A minibinder against Bacteroidota adenylate kinase

The binder covered a largely helical surface of adenylate kinase from Bacteroidota. One helix ran through the middle of the site, with acidic residues at one end and a cluster of arginines farther along. A second helix and a short loop flanked it.

Target sequence: MLNIIVAGPPGSGKGTLAKTLAEKYDLIHFSTGDMLRKEVEQKTPLGQKVAPILERGDLVSDNIVISMISSSLDEHPQMHGFLFDGFPRTQAQAEALDRLLEDKGEPLNLMILLNLSDDVCAARILRRGTLENRSDDTDISKVKHRLTTYHTLTKPIVDHYKKQDKFVAVDSSQTPEHTFNQVKQCLNQIL

The starting design had 64 residues in three helices: QIEEEIRRAMMRLVAFTRQAAAALGPGASDDEIDFAIESSPDPEVIEAYRELEELIQEYFRQLQ

Predicted structure:
Amino acid sequence: MLNIIVAGPPGSGKGTLAKTLAEKYDLIHFSTGDMLRKEVEQKTPLGQKVAPILERGDLVSDNIVISMISSSLDEHPQMHGFLFDGFPRTQAQAEALDRLLEDKGEPLNLMILLNLSDDVCAARILRRGTLENRSDDTDISKVKHRLTTYHTLTKPIVDHYKKQDKFVAVDSSQTPEHTFNQVKQCLNQIL
Amino acid sequence: QIEEEIRRAMMRLVAFTRQAAAALGPGASDDEIDFAIESSPDPEVIEAYRELEELIQEYFRQLQ
């Protein structure tokens, strides 16, 4: 059983890495936004419960998110664990995740952080935004705000897992294959 | 203004980005195109990327 968190700034290639890892290791790719949208689209009991919350633009409670994780384990007994993408986003969420996984006898193994300098992140966001005509991604002040928010939210999570010796940072400035190979090497040392 | 300089530098880099995407083919990911630009051996691309990166760094420094 392999339970990992993947985090990284905008433009770091986190989505590509998460998809590749989930496929290679047969992991449930848990993305809070994607899972909530899927529940709503499928009109599950949970989807019906959260639809009005999402329509108001409100945040879904931590209890609902933990419940989704628990249900995903029950629905997919063939899967070999989780890849958490965009969760946890607070220390309280990290603590709740740790308790859930420990209660299941399958604790979190590793948090993986994709390292990329802010100026490279910004250059990538601006470049893609200009090509795709995304007005928010062509404004350096808004890009800077996104990066600042990312760092502010991510630091407590990094500190939380460093204290447990469950943290690694990898270089994401090169090819997606290079990023993946670094992660694979780290996971081989754990498995 | 530094913001306008960033936009001008970015527009210069857009042309090279389109060339990289064309050379890599229609299946190329954004990540592959990003790396092609950032690791280009072409002096014009190196200069365009360096100019953009330096302007972004200066902008971030001014906000401290």
């Amino acid at each position: 059983m392999l339970n990992i968190i993947v985090a990284g700034p905008p433009g770091s290639g986190k989505g590509t890495l998460a998809k590749t890892l989930a496929e290679k290791y047969d992991l449930i790719h848990f993305s809070t936004g994607d899972m909530l949208r899927k529940e709503v689209e499928q009109k599950t009991p949970l989807g019906q419960k959260v639809a009005p919350i999402l329509e108001r633009g409100d945040l879904v409670s931590d209890n609902i998110v933990i419940s989704m994780i628990s249900s995903s384990l029950d629905e997919h007994p063939q899967m070999h664990g989780f890849l958490f993408d965009g969760f946890p986003r607070t220390q309280a969420q990290a603590e709740a995740l740790d308790r859930l996984l420990e209660d299941k006898g399958e604790p979190l193994n590793l948090m993986i952080l994709l390292n990329l300098s802010d100026d490279v992140c910004a250059a990538r966001i601006l470049r893609r935004g200009t090509l795709e005509n995304r007005s928010d991604d062509t404004d350096i002040s808004k890009v800077k705000h996104r990066l600042t928010t990312y760092h502010t939210l991510t630091k407590p999570i990094v500190d939380h897992y460093k204290k447990q010796d469950k943290f690694v940072a990898v270089d994401s400035s090169q090819t997606p294959e290079h990023t993946f190979n670094q992660v694979k090497q780290c996971l081989n040392q754990i498995l | 203004q530094i913001e306008e300089e960033i936009r001008r530098a970015m527009m210069r880099l857009v042309a090279f980005t389109r060339q990289a995407a064309a050379a890599l083919g229609p299946g190329a990911s954004d990540d592959e195109i990003d790396f092609a630009i950032e690791s280009s051996p072409d002096p014009e691309v190196i200069e365009a990327y360096r100019e953009l990166e330096e302007l972004i760094q200066e902008y971030f420094r001014q906000l401290q």

Residues numbered above 100 belong to the target, and the others to the binder unless stated. The binder's first helix lay against Leu126, Arg127, Thr130 and Leu131. Its second faced Arg124, Arg127, Arg128 and the loop at Gln174, and its third covered Asp119, Ala123 and Ile140. Each variant was built on the best design so far, the baseline, and compared with it. All structures were predicted, and every effect on binding was judged from a model's scoring of the interface, not from measurement.

The first variant combined Glu5→Arg and Phe35→Tyr, and it ranked higher than the start. Position 5, on the first helix, had no steady target contact as either residue. Tyr35, on the second, lay against Gln174 and Thr175 as phenylalanine had, and its hydroxyl may suit that polar loop. Elsewhere, Thr17 gained a hydrogen bond to Arg127. Neither replacement could be credited alone, and both entered the baseline.

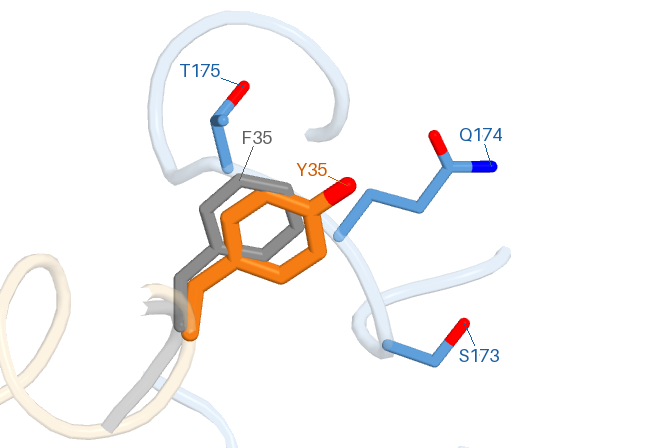
Phe35→Tyr beside target Ser173, Gln174 and Thr175, with the old side chain gray, the new one orange and target residues blue. Only one of the repeated predictions is pictured each time, with dashes for its possible hydrogen bonds; the text counts only contacts that most of the models share.

Glu38→Arg with Gln57→Ser was far inferior by the score. Glu38 had formed a salt bridge with Arg124. Arginine reached the backbone of Ser173 instead, but put a positive charge beside Arg124. On the third helix, the shorter Ser57 lost glutamine's hydrogen bond to Asp119 and hardly reached that residue. Either loss could have mattered.

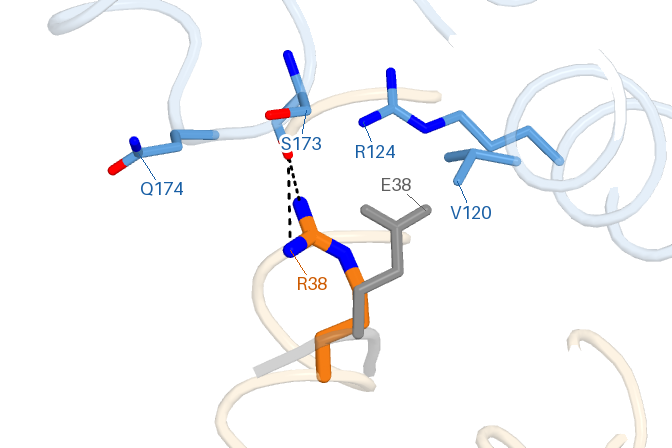
Glu38→Arg with target Val120, Arg124, Ser173 and Gln174.

Next came Ile6→Glu and Tyr35→Trp, together predicted to destabilize the complex greatly. Ile6 had rested on Ile140, whereas glutamate only grazed Ile140 and Leu126. Trp35 kept the same loop partners as tyrosine. Trading a hydrophobic contact for a charge near nonpolar side chains seemed the likelier cause, though the larger ring could not be cleared of blame.

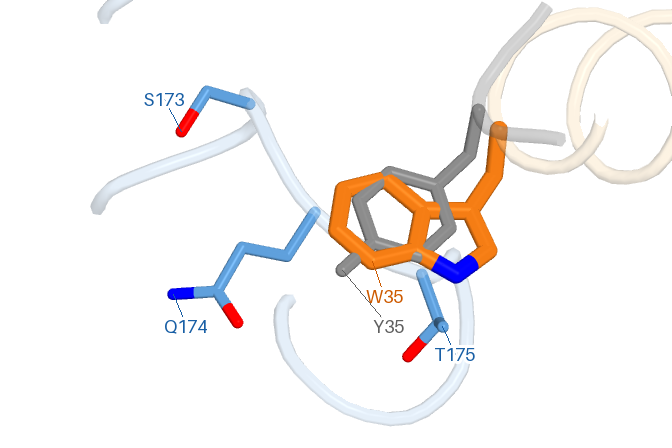
Tyr35→Trp with target Ser173, Gln174 and Thr175.

Pairing Glu38→Arg with Tyr59→Gln gave a variant that ranked far lower. Arg38 again replaced the salt bridge to Arg124 with a close approach of like charges. Gln59 still touched Ile140 but lost the ring's contact with Ser141. The two poor results with Arg38 suggested that the charge reversal was costly, although it was never tested alone.

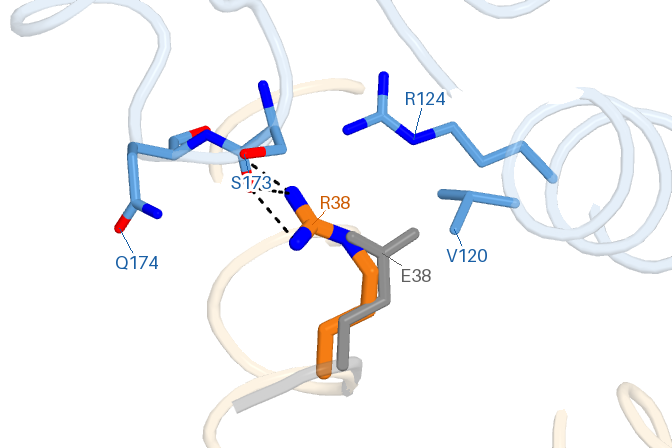
Glu38→Arg near target Val120, Arg124, Ser173 and Gln174.

The variant carrying Thr17→Asp and Phe60→Trp also ranked far below the baseline. Asp17 turned the hydrogen bond with Arg127 into a salt bridge, which looked chemically reasonable. Phe60, near the end of the third helix, had sat among Asp118, Ala122, Ile140 and Lys144. Tryptophan lost Asp118, reached Leu147 and hydrogen-bonded to Asp119. The added polar interactions did not rescue the pair.

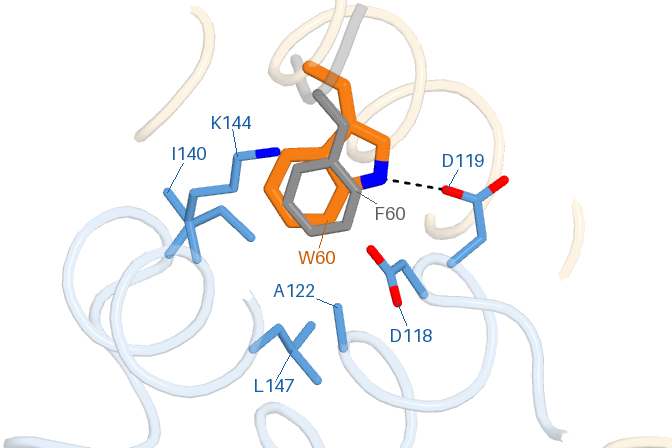
Phe60→Trp with target Asp118, Asp119, Ala122, Ile140, Lys144 and Leu147.

Phe60→Trp on its own was predicted to be strongly destabilizing, so it could account for the previous result without Asp17. The indole again gave up Asp118 and touched Leu147 while keeping Ala122, Ile140 and Lys144. Presumably this recess between two target helices suited a phenyl ring and could not take a larger one without disturbing the fit.

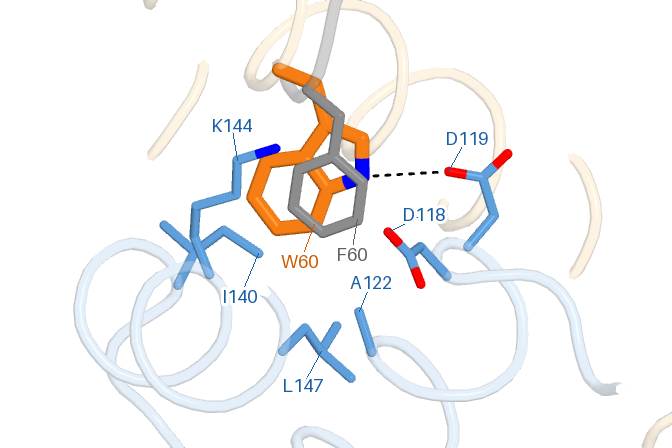
Phe60→Trp among target Asp118, Asp119, Ala122, Ile140, Lys144 and Leu147.

The single replacement Glu53→Arg was superior by the score. Glu53, on the third helix, had held its negative charge close to Asp119. Arginine formed a salt bridge with that aspartate and also lay against Val120. Turning a repulsion into an attraction was the natural explanation, and Arg53 joined Arg5 and Tyr35 in the baseline.

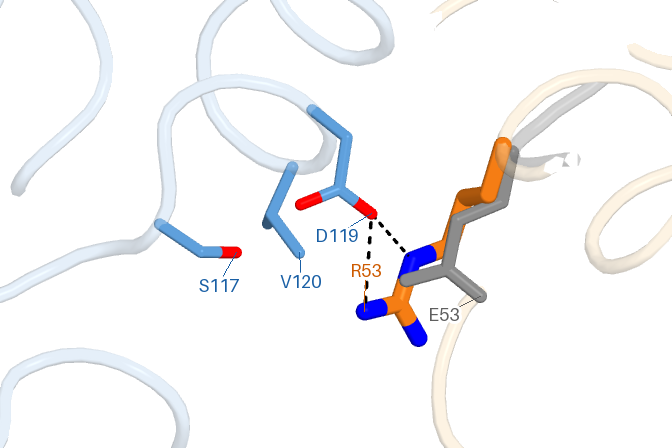
Glu53→Arg with target Ser117, Asp119 and Val120.

With Asp34→Tyr and Tyr49→Gln, the design ranked much lower. Asp34 had sat at the heart of the arginine cluster, forming salt bridges with Arg124, Arg127 and Arg128. Tyrosine kept only the packing against Arg124. Gln49 exchanged a glancing contact with Val120 and Ala123 for a hydrogen bond to Arg127, which apparently could not make up for the lost network.

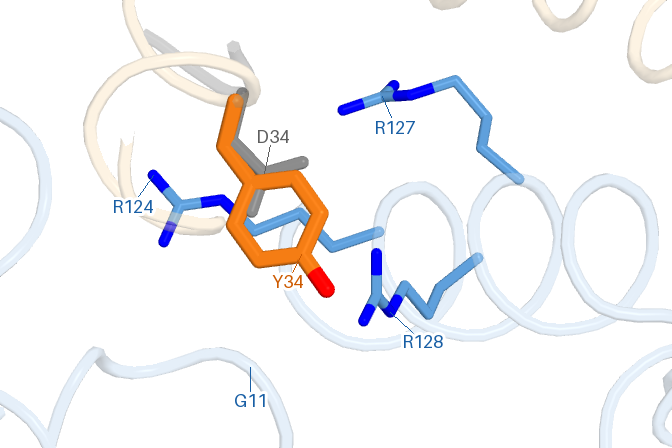
Asp34→Tyr with target Gly11, Arg124, Arg127 and Arg128.

Ile56→Met was predicted to destabilize the complex markedly. Ile56 had anchored the third helix against Asp119, Ala122, Ala123, Leu126 and Ile140. Methionine retained the nonpolar partners but lost Asp119, and Ile6 came away from Ile140. These modest changes did not fully explain so large a drop. A compact, branched side chain may fill this site better than a flexible one.

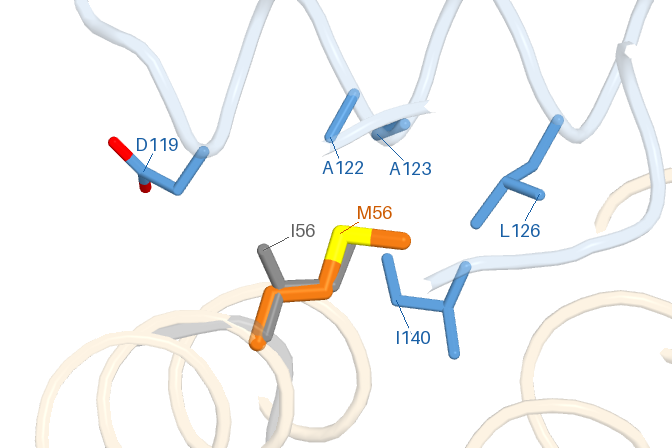
Ile56→Met with target Asp119, Ala122, Ala123, Leu126 and Ile140.

Replacing the ring at position 59, Tyr59→Asp, was inferior by the score. Like glutamine before it, aspartate stayed on Ile140 but lost Ser141, and Ile6 again left Ile140. A small charged group was probably a poorer cover for that hydrophobic residue than an aromatic face.

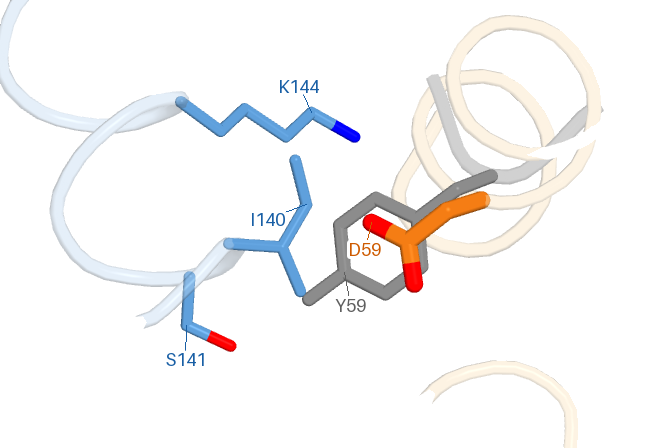
Tyr59→Asp with target Ile140, Ser141 and Lys144.

Glu3→Asn together with Asp31→Arg ranked lower. Asn3 retained little of glutamate's contact with Ile140. Asp31 had hydrogen-bonded to the target's Thr16 and paired with Arg128. Arginine abandoned both, lying against target Gly13 and Pro176 and bonding to the backbone of Ser172 and Gln174. It also came close to Arg124, so repulsion may have offset the new contacts, though Asn3's share was unknown.

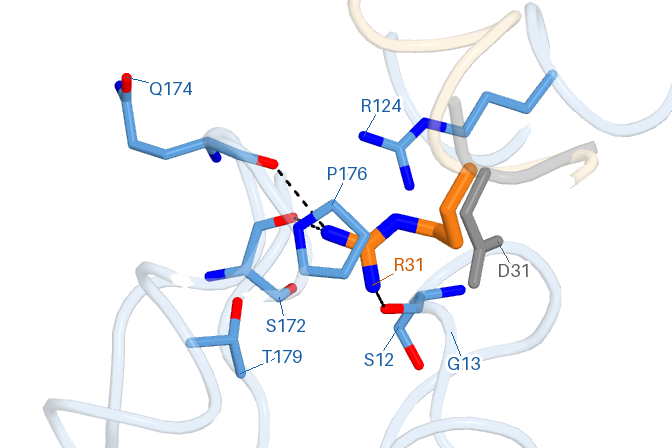
Asp31→Arg with target Ser12, Gly13, Arg124, Ser172, Gln174, Pro176 and Thr179.

Met11→Phe left the ranking essentially unchanged. Methionine, on the first helix, had only brushed Thr130, and phenylalanine found no consistent partner. Extra hydrophobic bulk seemed to offer nothing where it did not meet the target, and Met11 stayed.

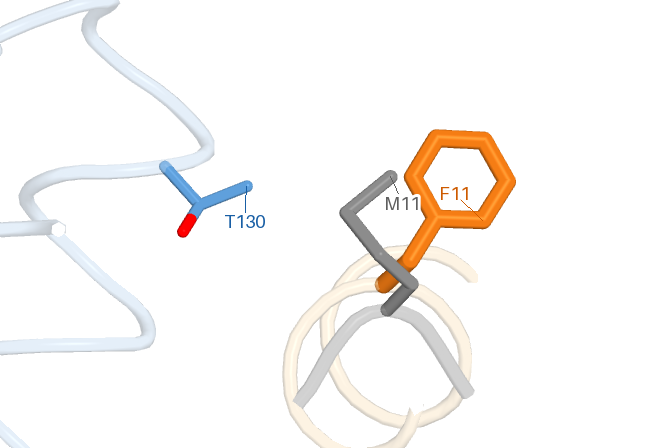
Met11→Phe with target Thr130.

The combination of Tyr35→Glu and Arg53→Glu was far inferior by the score. Glu53 gave up the salt bridge and the Val120 contact and restored the like-charge pairing with Asp119. Glu35 touched Thr175 but no longer Gln174. The reversal at position 53 undid an established gain, and the size of the drop hinted that losing the ring at 35 added to the cost.

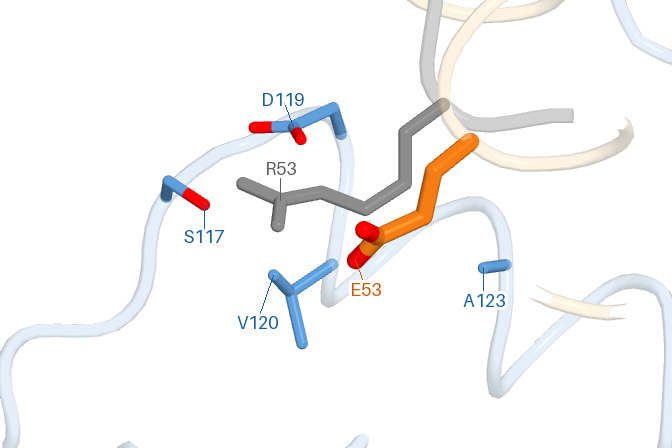
Arg53→Glu with target Ser117, Asp119, Val120 and Ala123.

At the binder's C terminus, Gln64→Asn ranked about level with the baseline. Asparagine made a hydrogen bond to Lys144, which glutamine had scarcely reached. A bond from an exposed, probably mobile chain end may be worth little, and the replacement was not kept.

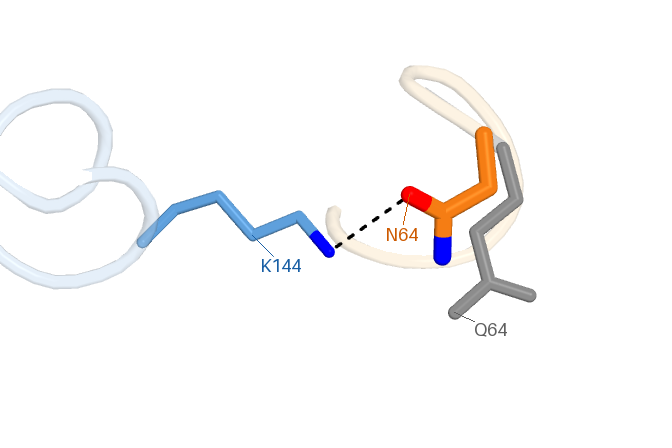
Gln64→Asn with target Lys144.

Ile33→Ser with Gln64→Met was predicted to destabilize the complex. Both isoleucine and serine at position 33 made only marginal contact with Arg127, and Met64 had no steady partner. The direct contacts explained little. Ile37 did lose its packing on Arg127, so serine may have weakened the support or positioning of the second helix.

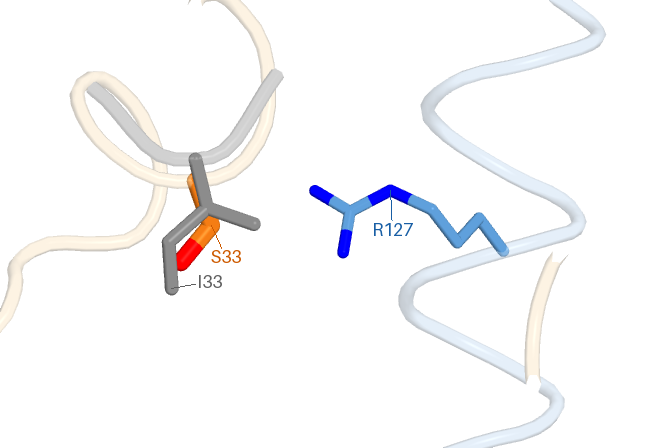
Ile33→Ser with target Arg127.

A variant with Tyr49→Met and Ile56→Thr ranked far lower. Position 49 remained at the fringe, with methionine just reaching Ala123 and Arg127. Thr56 kept Ala122 and Ile140 but lost Asp119, Ala123 and Leu126. Threonine is branched like isoleucine but smaller and polar, and it probably underfilled the site, although the effect of Met49 was not separated.

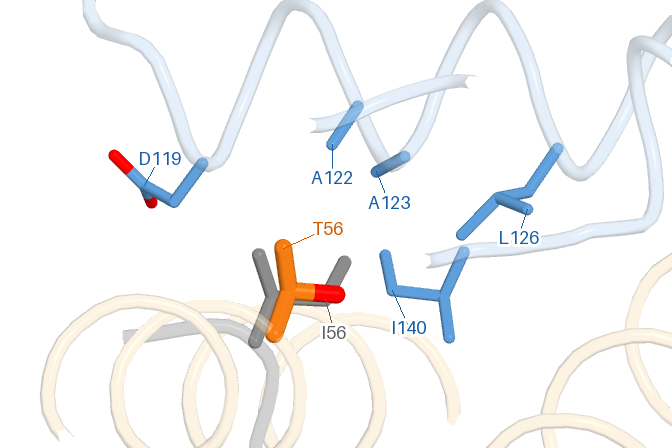
Ile56→Thr with target Asp119, Ala122, Ala123, Leu126 and Ile140.

Asp30→Glu and Asp34→Asn together were about equivalent to the baseline by the score. Asn34 lost the salt bridges to the arginine cluster but still packed on Arg124 and hydrogen-bonded to Arg127. The longer Glu30 stayed on Arg128, escaped aspartate's proximity to Glu132 and formed its own salt bridge with Arg127. It may have compensated for the missing charge at 34. Neither replacement was adopted.

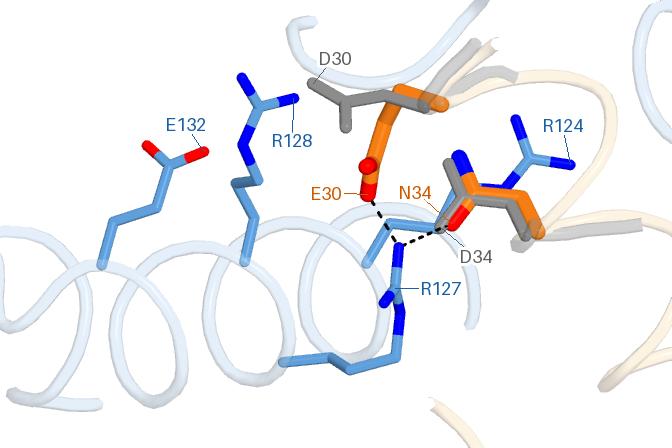
Asp34→Asn and Asp30→Glu with target Arg124, Arg127, Arg128 and Glu132.

Asp34→Tyr alone ranked lower than the baseline. The ring packed on Arg124 without replacing the salt bridges, and the bonds from Thr17 to Arg127 and from Asp31 to Arg128 also disappeared, although Asp30 now paired with Arg128. Since asparagine had been tolerated alongside Glu30, bulk may have mattered as well as charge. The drop was smaller than with Tyr49→Gln included, suggesting that Gln49 had carried its own cost.

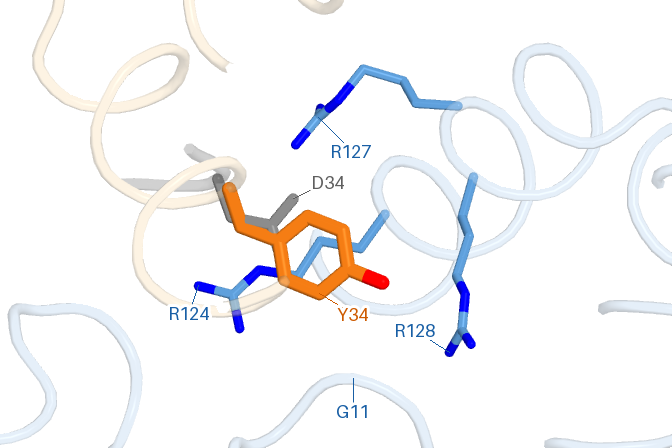
Asp34→Tyr beside target Gly11, Arg124, Arg127 and Arg128.

The best design overall carried Glu5→Arg, Phe35→Tyr and Glu53→Arg. It ranked far above the start, and its interface was predicted with confidence.

Final sequence: QIEERIRRAMMRLVAFTRQAAAALGPGASDDEIDYAIESSPDPEVIEAYRELRELIQEYFRQLQ

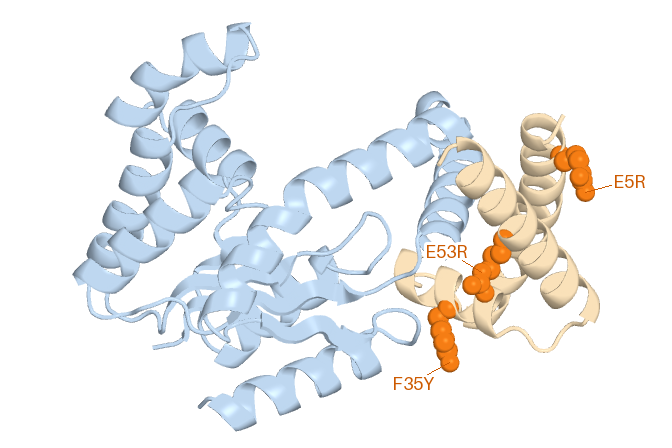
The final complex, with the target pale blue, the binder pale orange and the side chains that differ from the start as orange spheres.

The predictions favored a binder that matched this target's charges locally. Opposite Asp119 they preferred arginine at 53, with Gln57 supplying a hydrogen bond nearby. Opposite Arg124, Arg127 and Arg128 they favored an acidic second helix, with Asp31, Asp34 and Glu38. A small amide at 34 was acceptable alongside Glu30, but tyrosine at 34 ranked lower, as did every variant with arginine at 31 or 38.

The nonpolar patch around Ala122, Leu126 and Ile140 appeared to need a close fit. Isoleucine at 56 and phenylalanine at 60 were favored over even the similar methionine and tryptophan, and tyrosine at 59 over aspartate. Paired replacements gave weaker support for keeping Ile6 hydrophobic and an aromatic ring at 35 against the Gln174 loop. Added bulk at 11 and a new hydrogen bond at 64 brought no predicted gain. The models chiefly favored preserving the snug hydrophobic center and avoiding like charges across the interface.